Student: The target is a bacterial protein with an Mrr-like N-terminal domain, of the kind found in restriction systems.

Target sequence: MYPAYEEIQKPFLKEIIRRGGRTRPSDRNENGLSMYDALADYFNLSKEAREMTIYENGKARFKWHNMVRWVRNDCRKNGYLVSPSRHGIWEISEYGKRICK

Starting antibody Fv: VH: EVQLQESGPSLVKPSQTLSLTCSVTGDSVAKYYWSWIRKFPGNKLEYMGYINYRGNPVYHPSLKSRISITRDTSKNQYYLQLNSVTTEDTATYYCASEDMDVWGAGTTVTVSS VL: DIVLTQSPATLSVTPGDSVSLSCRASQSVYDDLHWYQQKSHESPRLLIKYANQLESGIPSRFSGSGSGTDFTLSINSVETEDFGMYFCQQSDEEIFTFGGGTKLEIK

Modelled complex:
């Protein structure tokens, strides 16, 4: 159903690289896809998996979006993304580029 | 030094389209993300959306059916259009830079008959 | 939308008092929380970025703390120029949201 968190990291970083190294998550790539949809396509997530909803403090949000945001945070902590981030922007660091080859 | 200045009408009739311009000086509108924000009477702020460095916008979901954000790189400007306005759209409208650290002075728009 | 709840709604103080303003998020926003001041007839002014980083040109009496869901703006020894509205804003999601504000006013 969902990939493991560690499986998401490299495709996540590579997608940012494909976008020129910086993106807001809803920015559309060349195929018209957000970060969430591009990664969901990469992992062949079903419509049900993409729309599965979780609740936090009484607010609903997509489980897939939450999983990708956790990966983003881990990448920041590990130095693969620029930290602190520019407002709303996911930006790959030089170290992050190197681990993607 | 980046500067932003809003311009447009101060009065718009209900059901019409509100159109605002943000003029950017000190850097290129084509290089960064640029935002529109409004402040309602009662001091509530709403982020309306942005236009990215490739000219593609992203909108607040509640406005998506009637908002348009565009740009003209040759004039170094970006624009807000809000269709089918009601009195609830009366607000001070601001444009703001990518990091939200530079704001225009704001332009107050009243929607009334 | 990520809801930011600020408290108190109004805070009445005498210049020289030290105060704390609260912002609570409906879900974790990590450290992507910023604080603005808005005085009457002015545009918002960025004070604190990323929970605790003082913006250039902002007096050192302002400070921020917190992470995740609970954030605090502190003003040590309030000056008369500090009265006005204070807003928190999250940038964890690209459709940013603002708190409802805290009005800091003279007692």
């Amino acid at each position: 159903m969902y990939p493991a968190y560690e499986e998401i990291q490299k495709p996540f970083l590579k997608e940012i690289i494909r976008r020129g190294g910086r993106t807001r998550p809803s920015d559309r790539n060349e195929n018209g896809l957000s970060m969430y949809d591009a990664l969901a396509d990469y992992f062949n997530l079903s419509k049900e998996a993409r729309e599965m909803t979780i609740y936090e403090n009484g607010k609903a949000r997509f489980k897939w979006h939450n999983m990708v945001r956790w990966v983003r945070n881990d990448c920041r902590k590990n130095g693969y993304l620029v930290s602190p981030s520019r407002h709303g922007i996911w930006e790959i660091s030089e170290y992050g580029k190197r681990i993607c080859k | 030094e980046v500067q932003l200045q809003e311009s447009g009408p101060s009065l718009v009739k209900p059901s019409q389209t509100l159109s605002l311009t943000c003029s950017v000086t000190g850097d290129s509108v084509a290089k960064y993300y640029w935002s529109w924000i409004r402040k309602f009477p009662g001091n509530k702020l709403e982020y309306m959306g942005y236009i990215n460095y490739r000219g593609n916008p992203v909108y607040h979901p509640s406005l998506k059916s009637r908002i348009s954000i565009t740009r003209d790189t040759s004039k170094n400007q970006y624009y807000l259009q809000l269709n089918s306005v009601t009195t609830e759209d009366t607000a001070t409208y601001y444009c703001a830079s990518e990091d939200m650290d530079v704001w225009g002075a704001g332009t107050t728009v009243t929607v009334s008959s | 939308d990520i809801v930011l709840t600020q408290s108190p709604a109004t805070l009445s103080v005498t210049p020289g008092d030290s105060v704390s303003l609260s912002c609570r998020a409906s879900q974790s926003v990590y450290d992507d929380l910023h604080w603005y001041q808005q005085k009457s007839h002015e545009s918002p002014r960025l004070l604190i970025k990323y929970a605790n980083q003082l913006e250039s040109g902002i007096p050192s009496r302002f400070s921020g703390s917190g992470s995740g869901t609970d954030f605090t703006l502190s003003i040590n020894s309030v000056e008369t120029e500090d009265f006005g509205m204070y807003f928190c804003q999250q940038s964890d999601e690209e459709i940013f949201t603002f708190g409802g504000g805290t009005k800091l006013e003279i007692k």

Where is the site?

Tutor: It spans loops around Arg24 and His87, a helix carrying Arg69, Arg72 and Arg76, and nearby strands. H: and L: mark the antibody's heavy and light chains, each numbered sequentially; unprefixed residues are the target's. Every structure and binding effect here is computed, not measured.

Student: The first trial pairs H:Arg54Trp with L:Asp32Glu. H:Arg54 grazes Arg28, and L:Asp32 forms salt bridges with Arg72 and Arg76. Predicted gain, loss, or wash?

Tutor: A loss. The glutamate keeps both bridges and the tryptophan only brushes the target, but L:Asp92 loses its bridge to Arg69. The longer acid may unsettle its neighbours.

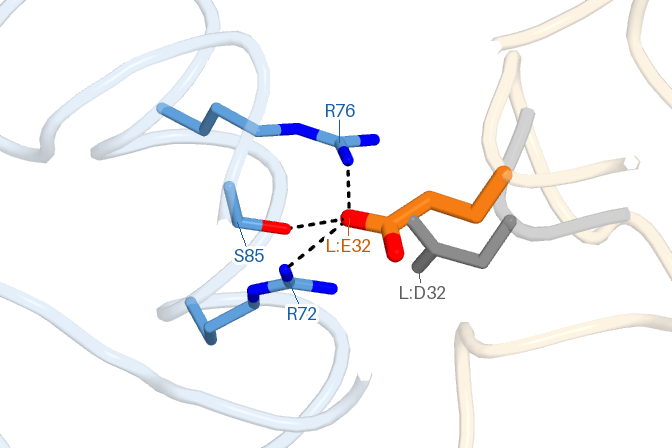
L:Asp32Glu beside Arg72 and Arg76, with the old side chain gray, the new one orange and target residues blue. Throughout, dashed lines are the polar contacts of just the one model drawn; the discussion ignores those that don't recur across predictions.

Student: Classify the predicted effect of H:Tyr33Phe with L:Gln89Arg. H:Tyr33 lies against Arg24, Asp27 and Ile89, hydrogen-bonding to Asp27 and the Arg24 backbone. L:Gln89 hydrogen-bonds to His87.

Tutor: Greatly decreased binding, with no reliable placement of the antibody. Phenylalanine lacks the bonding hydroxyl, though the bulky arginine could also be responsible.

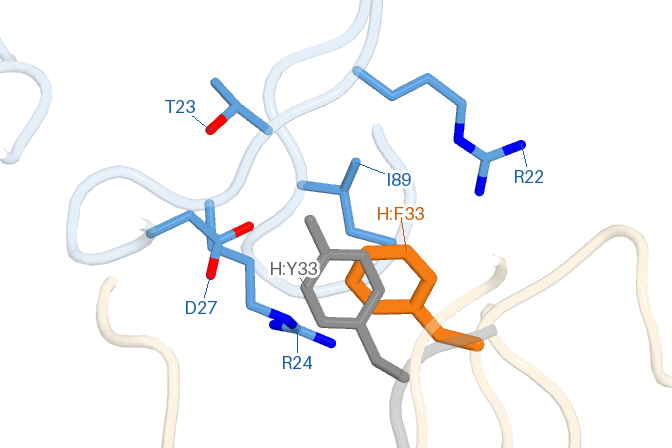
H:Tyr33Phe near Arg24, Asp27 and Ile89.

Student: H:Val58 touches Ser26, while L:Glu94 rests on Arg24, Pro25 and Ser26, hydrogen-bonding twice to Ser26. Is H:Val58Leu with L:Glu94Met a predicted downgrade?

Tutor: Yes. Both new side chains touch only Ser26. Methionine cannot replace the carboxylate's hydrogen bonds, which probably matters.

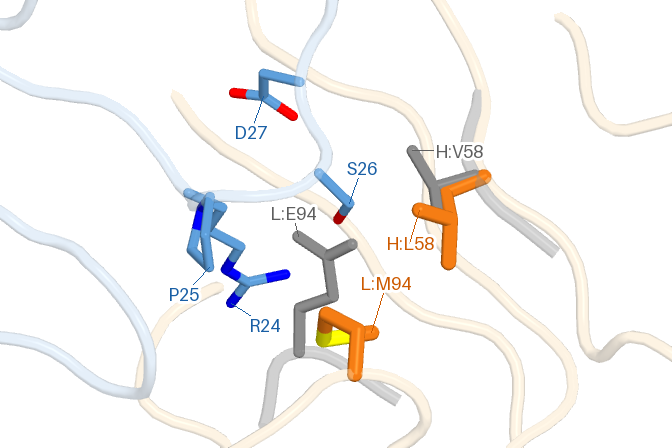
L:Glu94Met and H:Val58Leu around Arg24, Pro25 and Ser26.

Student: H:Tyr33Pro replaces the tyrosine bonded to Arg24 and Asp27, and L:Tyr30Ile replaces a ring touching Asn73. Gain, loss, or wash?

Tutor: A large predicted loss, with no trustworthy pose. Two aromatic surfaces disappear, and proline may also distort its loop.

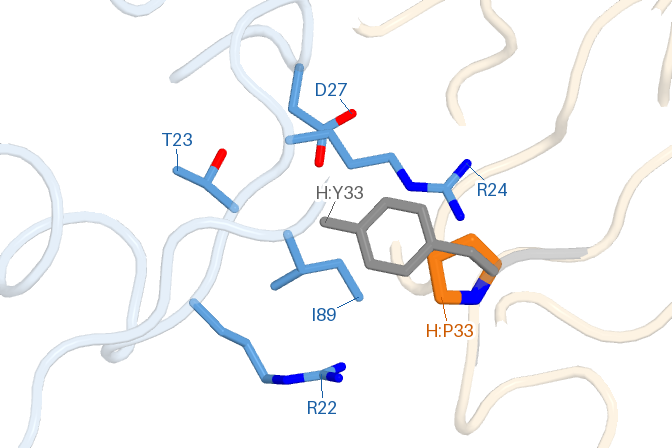
H:Tyr33Pro overlaid on the earlier pose, near Arg24 and Asp27.

Student: How would you classify H:Lys31Glu with H:Tyr53Leu? The lysine skims Arg22, and the tyrosine hydrogen-bonds to the Arg19 backbone.

Tutor: Predicted binding increases greatly, so this becomes the working design. Both new residues merely skim Arg22, so contacts explain little. Swapping positive charge for negative plausibly suits this arginine-rich surface, but the changes' shares are unknown.

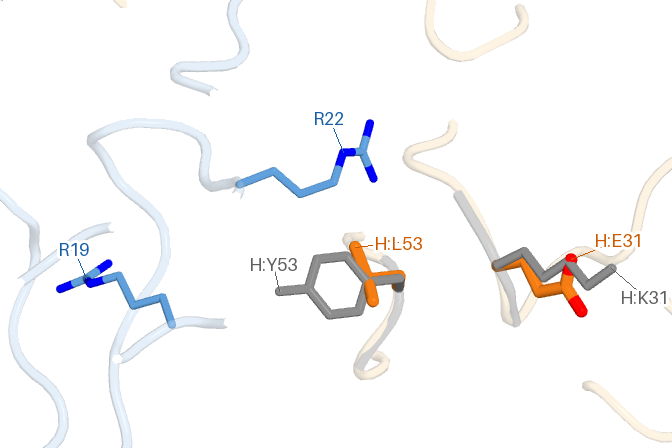
H:Tyr53Leu and H:Lys31Glu near Arg19 and Arg22.

Student: H:Tyr50 leans on Arg24 and hydrogen-bonds to Asp27; L:Glu93 bridges to Arg69. Should H:Tyr50His with L:Glu93Asp count as a downgrade?

Tutor: Yes, a large predicted one. Histidine bonds to Arg24 but misses Asp27, and the aspartate holds no lasting contact. Both may be too short.

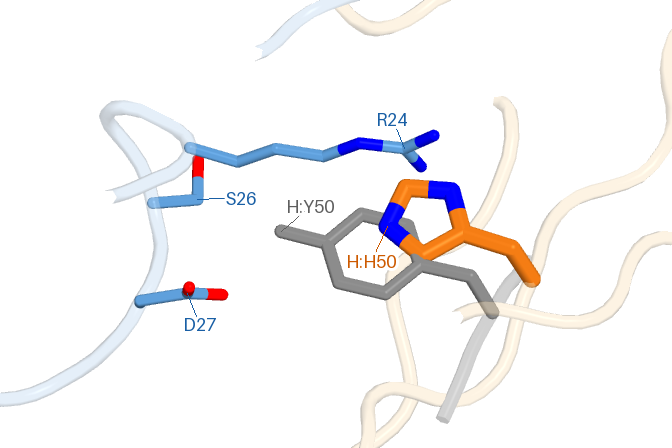
H:Tyr50His near Arg24, Ser26 and Asp27.

Student: H:Tyr50Ile alters that same contact with Arg24 and Asp27, and L:Tyr30Phe alters the ring on Asn73. A quick check: gain, loss, or wash?

Tutor: A large predicted loss. The phenylalanine spreads across Arg69, Trp70 and Asn73, but isoleucine cannot bond to Asp27, and H:Glu98 loses its backbone bond to Arg24. Weakening that network may outweigh the added packing.

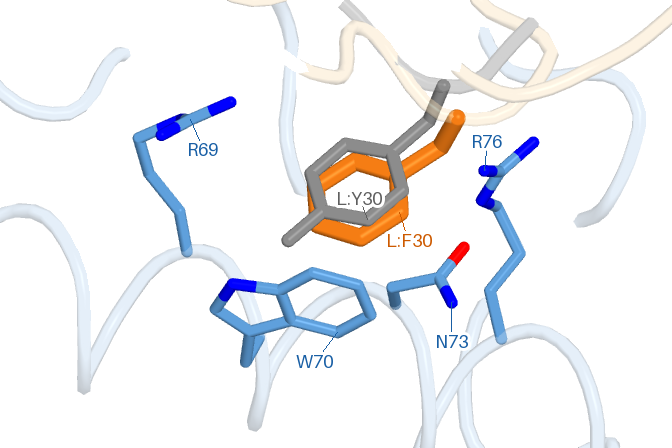
L:Tyr30Phe beside Arg69, Trp70 and Asn73.

Student: Classify H:Tyr50Asp with L:Phe96Glu. The tyrosine contacts Arg24 and Asp27; the phenylalanine sits against Arg24, His87 and Gly88.

Tutor: Computed binding decreases sharply, and the pose moves. The aspartate bridges to Arg24 and the glutamate bonds to the His87 backbone, but H:Tyr33 loses both hydrogen bonds. Charge seems a poor substitute for these rings.

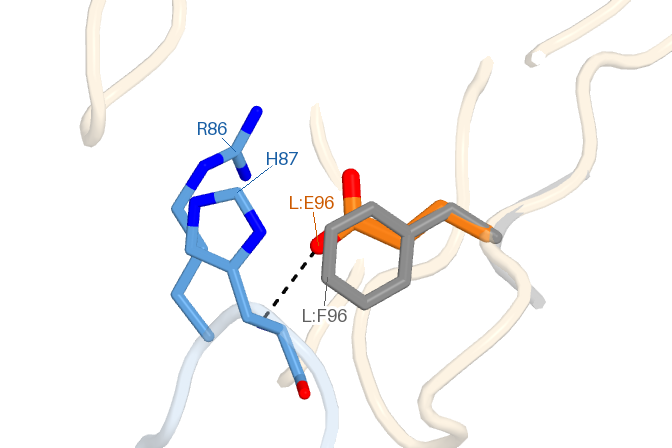
L:Phe96Glu near Arg86 and His87, with the old binder overlaid on the new pose.

Student: H:Arg54 now grazes Arg19, and L:Ser91 touches His87. Is H:Arg54Lys with L:Ser91Leu a downgrade?

Tutor: Yes, in the prediction. Lysine makes no stable contact. Leucine still touches His87, but L:Glu94 slips off Arg24, Pro25 and the Ser26 backbone, suggesting that the extra bulk displaces their shared loop.

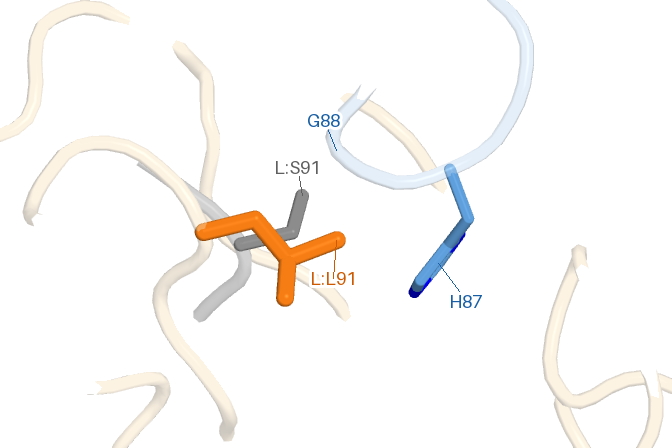
L:Ser91Leu beside His87 and Gly88.

Student: H:Tyr32 and H:Asn52 only brush Arg86 and Asp27, respectively. Is H:Tyr32Phe with H:Asn52Ile a gain, loss, or wash?

Tutor: A large predicted loss, leaving no dependable pose. Such light contacts don't explain it; these polar groups might support the antibody's own loops.

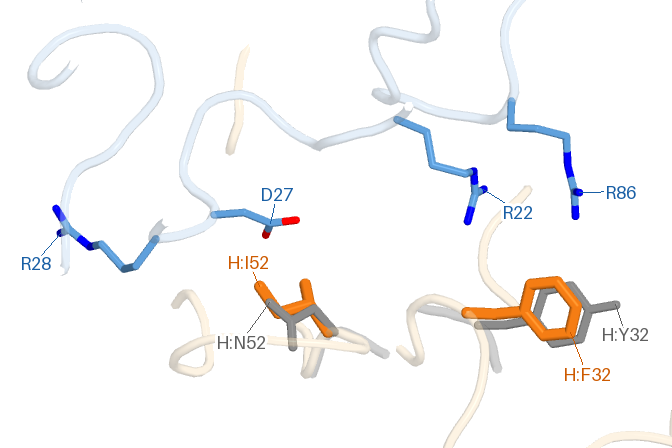
H:Tyr32Phe and H:Asn52Ile overlaid on the earlier pose, near Asp27 and Arg86.

Student: Classify H:Tyr50Asp, again replacing the contact with Arg24 and Asp27, together with L:Asp92Leu, replacing a salt bridge to Arg69.

Tutor: Predicted binding is much decreased. Leucine only rests on Arg69. The aspartate bridges to Arg24, yet H:Tyr33 and H:Glu98 lose hydrogen bonds to that arginine. An acid may also sit badly so near Asp27.

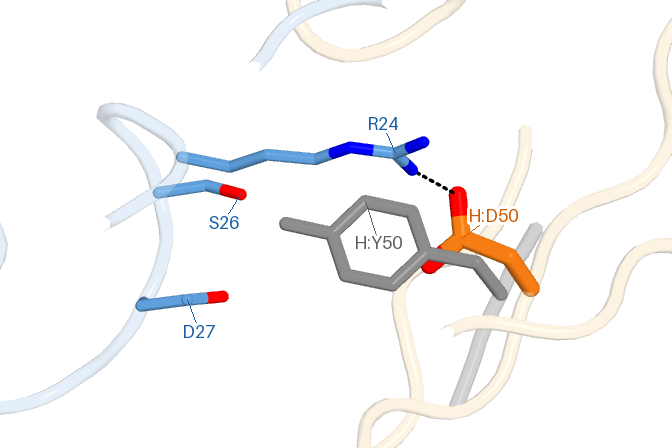
H:Tyr50Asp near Arg24 and Asp27.

Student: Is H:Tyr33Phe with L:Tyr30Ser a downgrade? The first tyrosine bonds to Arg24 and Asp27; the second touches Asn73.

Tutor: Yes, a large predicted one, without a credible pose. The same result with two different partner changes points toward the missing H:Tyr33 hydroxyl, without isolating it.

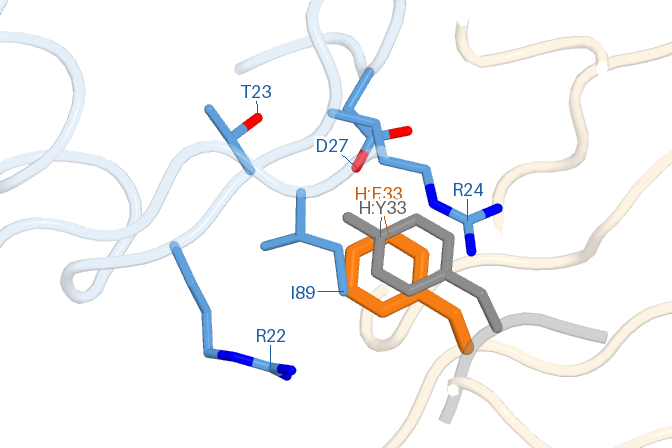
H:Tyr33Phe beside Arg24, Asp27 and Ile89.

Student: H:Tyr33Trp and L:Asp92Trp replace the bonds to Arg24 and Asp27 and the bridge to Arg69. Gain, loss, or wash?

Tutor: A large predicted loss, and the placement is uncertain. Tryptophan supplies neither hydroxyl nor negative charge, and it may crowd either position.

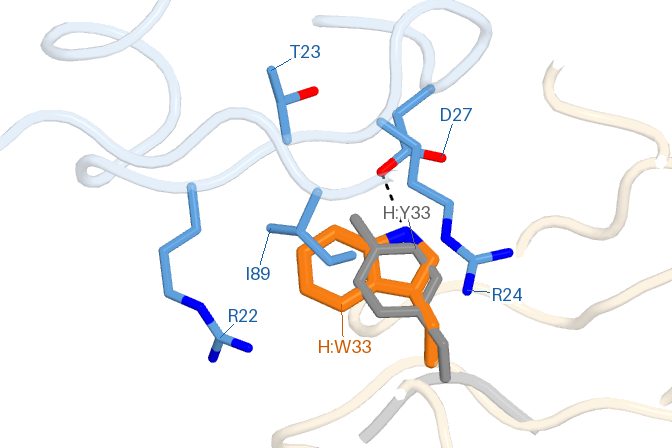
H:Tyr33Trp near Arg24, Asp27 and Ile89.

Student: Classify H:Arg54His with L:His34Arg. The old arginine grazes Arg19, and the old histidine lies against His87.

Tutor: Predicted binding increases, and both changes enter the working design. H:His54 has no steady contact, while L:Arg34 stays against His87. L:Tyr50 gains contacts with Arg76 and Ser83, though H:Asp99 loses its bridge to Arg86. The benefit may come indirectly from this rearrangement.

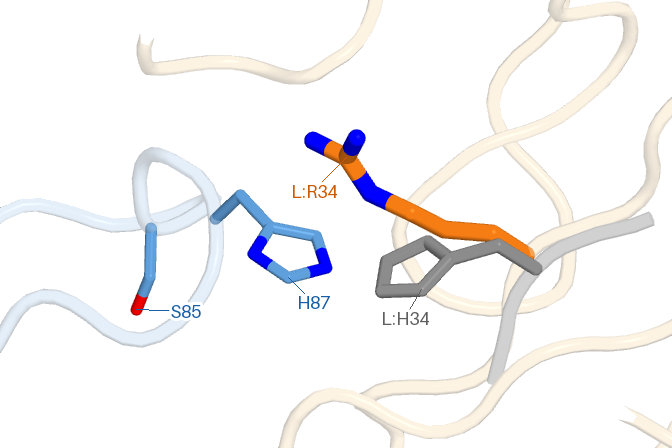
L:His34Arg near Ser85 and His87.

Student: L:Tyr30 now touches Arg69 and Asn73, while L:Ile95 has no regular target contact. Is L:Tyr30Phe with L:Ile95Pro a downgrade?

Tutor: No, a predicted upgrade, and both are carried forward. Phenylalanine adds Trp70 to its contacts. Proline stays clear of the target but may stiffen its loop, where L:Glu94 regains a bond to the Ser26 backbone. This also suggests that H:Tyr50Ile drove the earlier loss alongside L:Tyr30Phe.

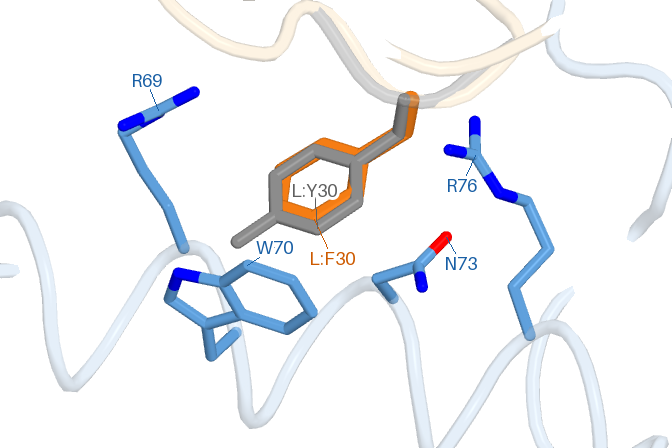
L:Tyr30Phe beside Arg69, Trp70 and Asn73.

Student: L:Phe30 covers Arg69, Trp70 and Asn73, and L:Arg34 touches His87. Is L:Phe30Ser with L:Arg34His a gain, loss, or wash?

Tutor: A large predicted loss. Serine only grazes Arg76, probably leaving the helix poorly covered. The histidine still touches His87, and H:Asp99 recovers its bridge to Arg86, but L:Tyr50 lets go of Arg76.

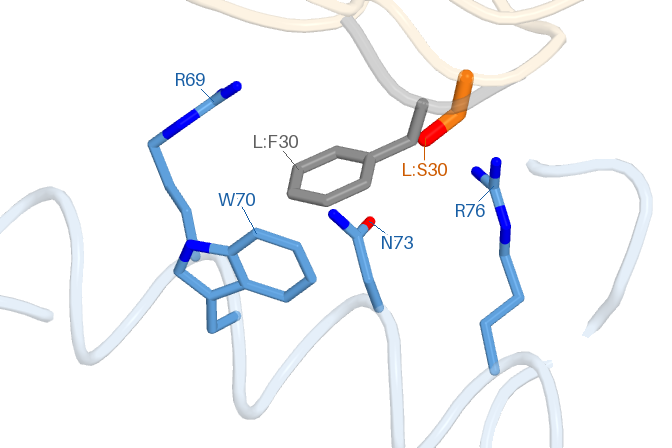
L:Phe30Ser near Arg69, Trp70, Asn73 and Arg76.

Student: Classify L:Phe30Glu with L:Phe96Asp. One ring covers that helix patch; the other meets Arg24, His87 and Gly88.

Tutor: Predicted binding decreases. Glutamate bonds to Asn73, and aspartate bridges to Arg24 and bonds to His87. These polar contacts apparently don't repay the lost aromatic packing.

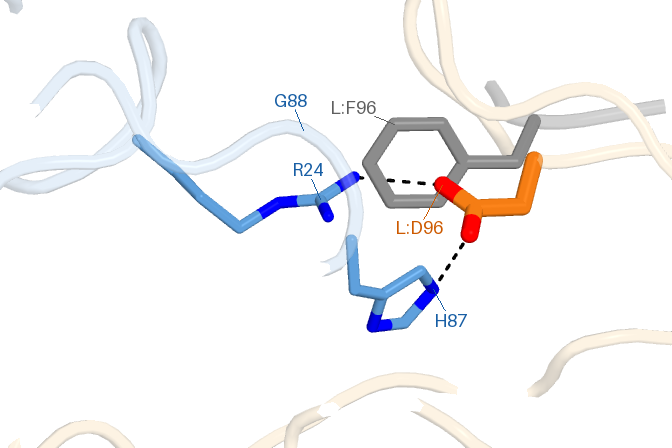
L:Phe96Asp beside Arg24, His87 and Gly88.

Student: Is H:Tyr33Glu with L:Ser91Leu a downgrade? The tyrosine bonds to Arg24 and Asp27, and the serine touches His87.

Tutor: Yes, a large predicted one, with no convincing pose. An earlier variant with L:Ser91Leu kept its pose, so suspicion falls on the glutamate, which loses the ring and may repel Asp27.

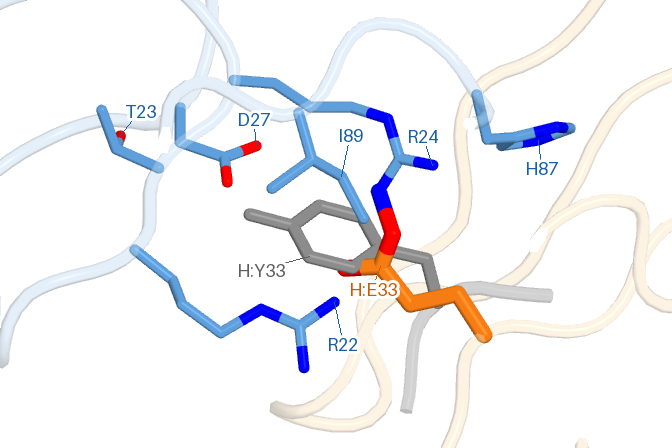
H:Tyr33Glu near Arg24, Asp27 and Ile89.

Student: Which design comes out best overall?

Tutor: The one carrying H:Lys31Glu, H:Tyr53Leu, H:Arg54His, L:Tyr30Phe, L:His34Arg and L:Ile95Pro. It is predicted to bind far better than the start, with a confidently modelled interface.

Final sequence: VH: EVQLQESGPSLVKPSQTLSLTCSVTGDSVAEYYWSWIRKFPGNKLEYMGYINLHGNPVYHPSLKSRISITRDTSKNQYYLQLNSVTTEDTATYYCASEDMDVWGAGTTVTVSS VL: DIVLTQSPATLSVTPGDSVSLSCRASQSVFDDLRWYQQKSHESPRLLIKYANQLESGIPSRFSGSGSGTDFTLSINSVETEDFGMYFCQQSDEEPFTFGGGTKLEIK

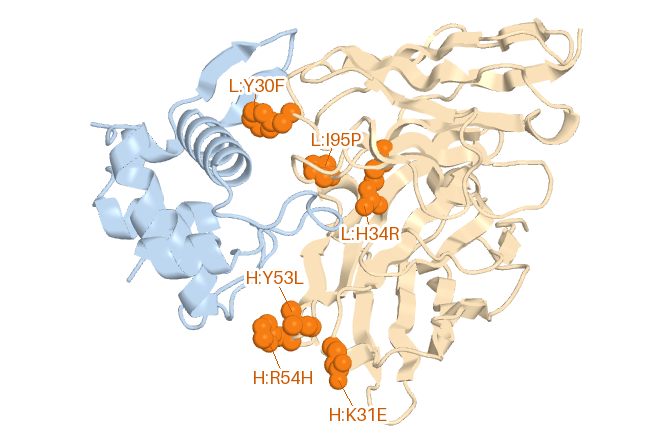
The final complex, with the target pale blue, the binder pale orange and side chains differing from the start as orange spheres.

Student: So what does this target want from a binder?

Tutor: The predictions favor tyrosines at H:33 and H:50, with rings against Arg24 and hydroxyls reaching Asp27. Every variant replacing either fares much worse, although changes always come in pairs. They also favor phenylalanine at L:30 against Arg69, Trp70 and Asn73, and at L:96 against Arg24, His87 and Gly88. Around His87, the favored combination has a small L:Ser91, a hydrogen-bonding L:Gln89 and L:Arg34.

Acids of suitable reach complete the modelled interface: H:Glu98 for Arg22 and Arg86, L:Asp32 for Arg72 and Arg76, L:Asp92 and L:Glu93 for Arg69, and L:Glu94 for Ser26. The predicted gains all involve positions with light or modest contacts, including H:Glu31 with H:Leu53 at the rim. The predictions argue against trading the central rings for acids, making those acids hydrophobic, or assuming that lightly touching residues such as H:Tyr32 and H:Asn52 are free to change.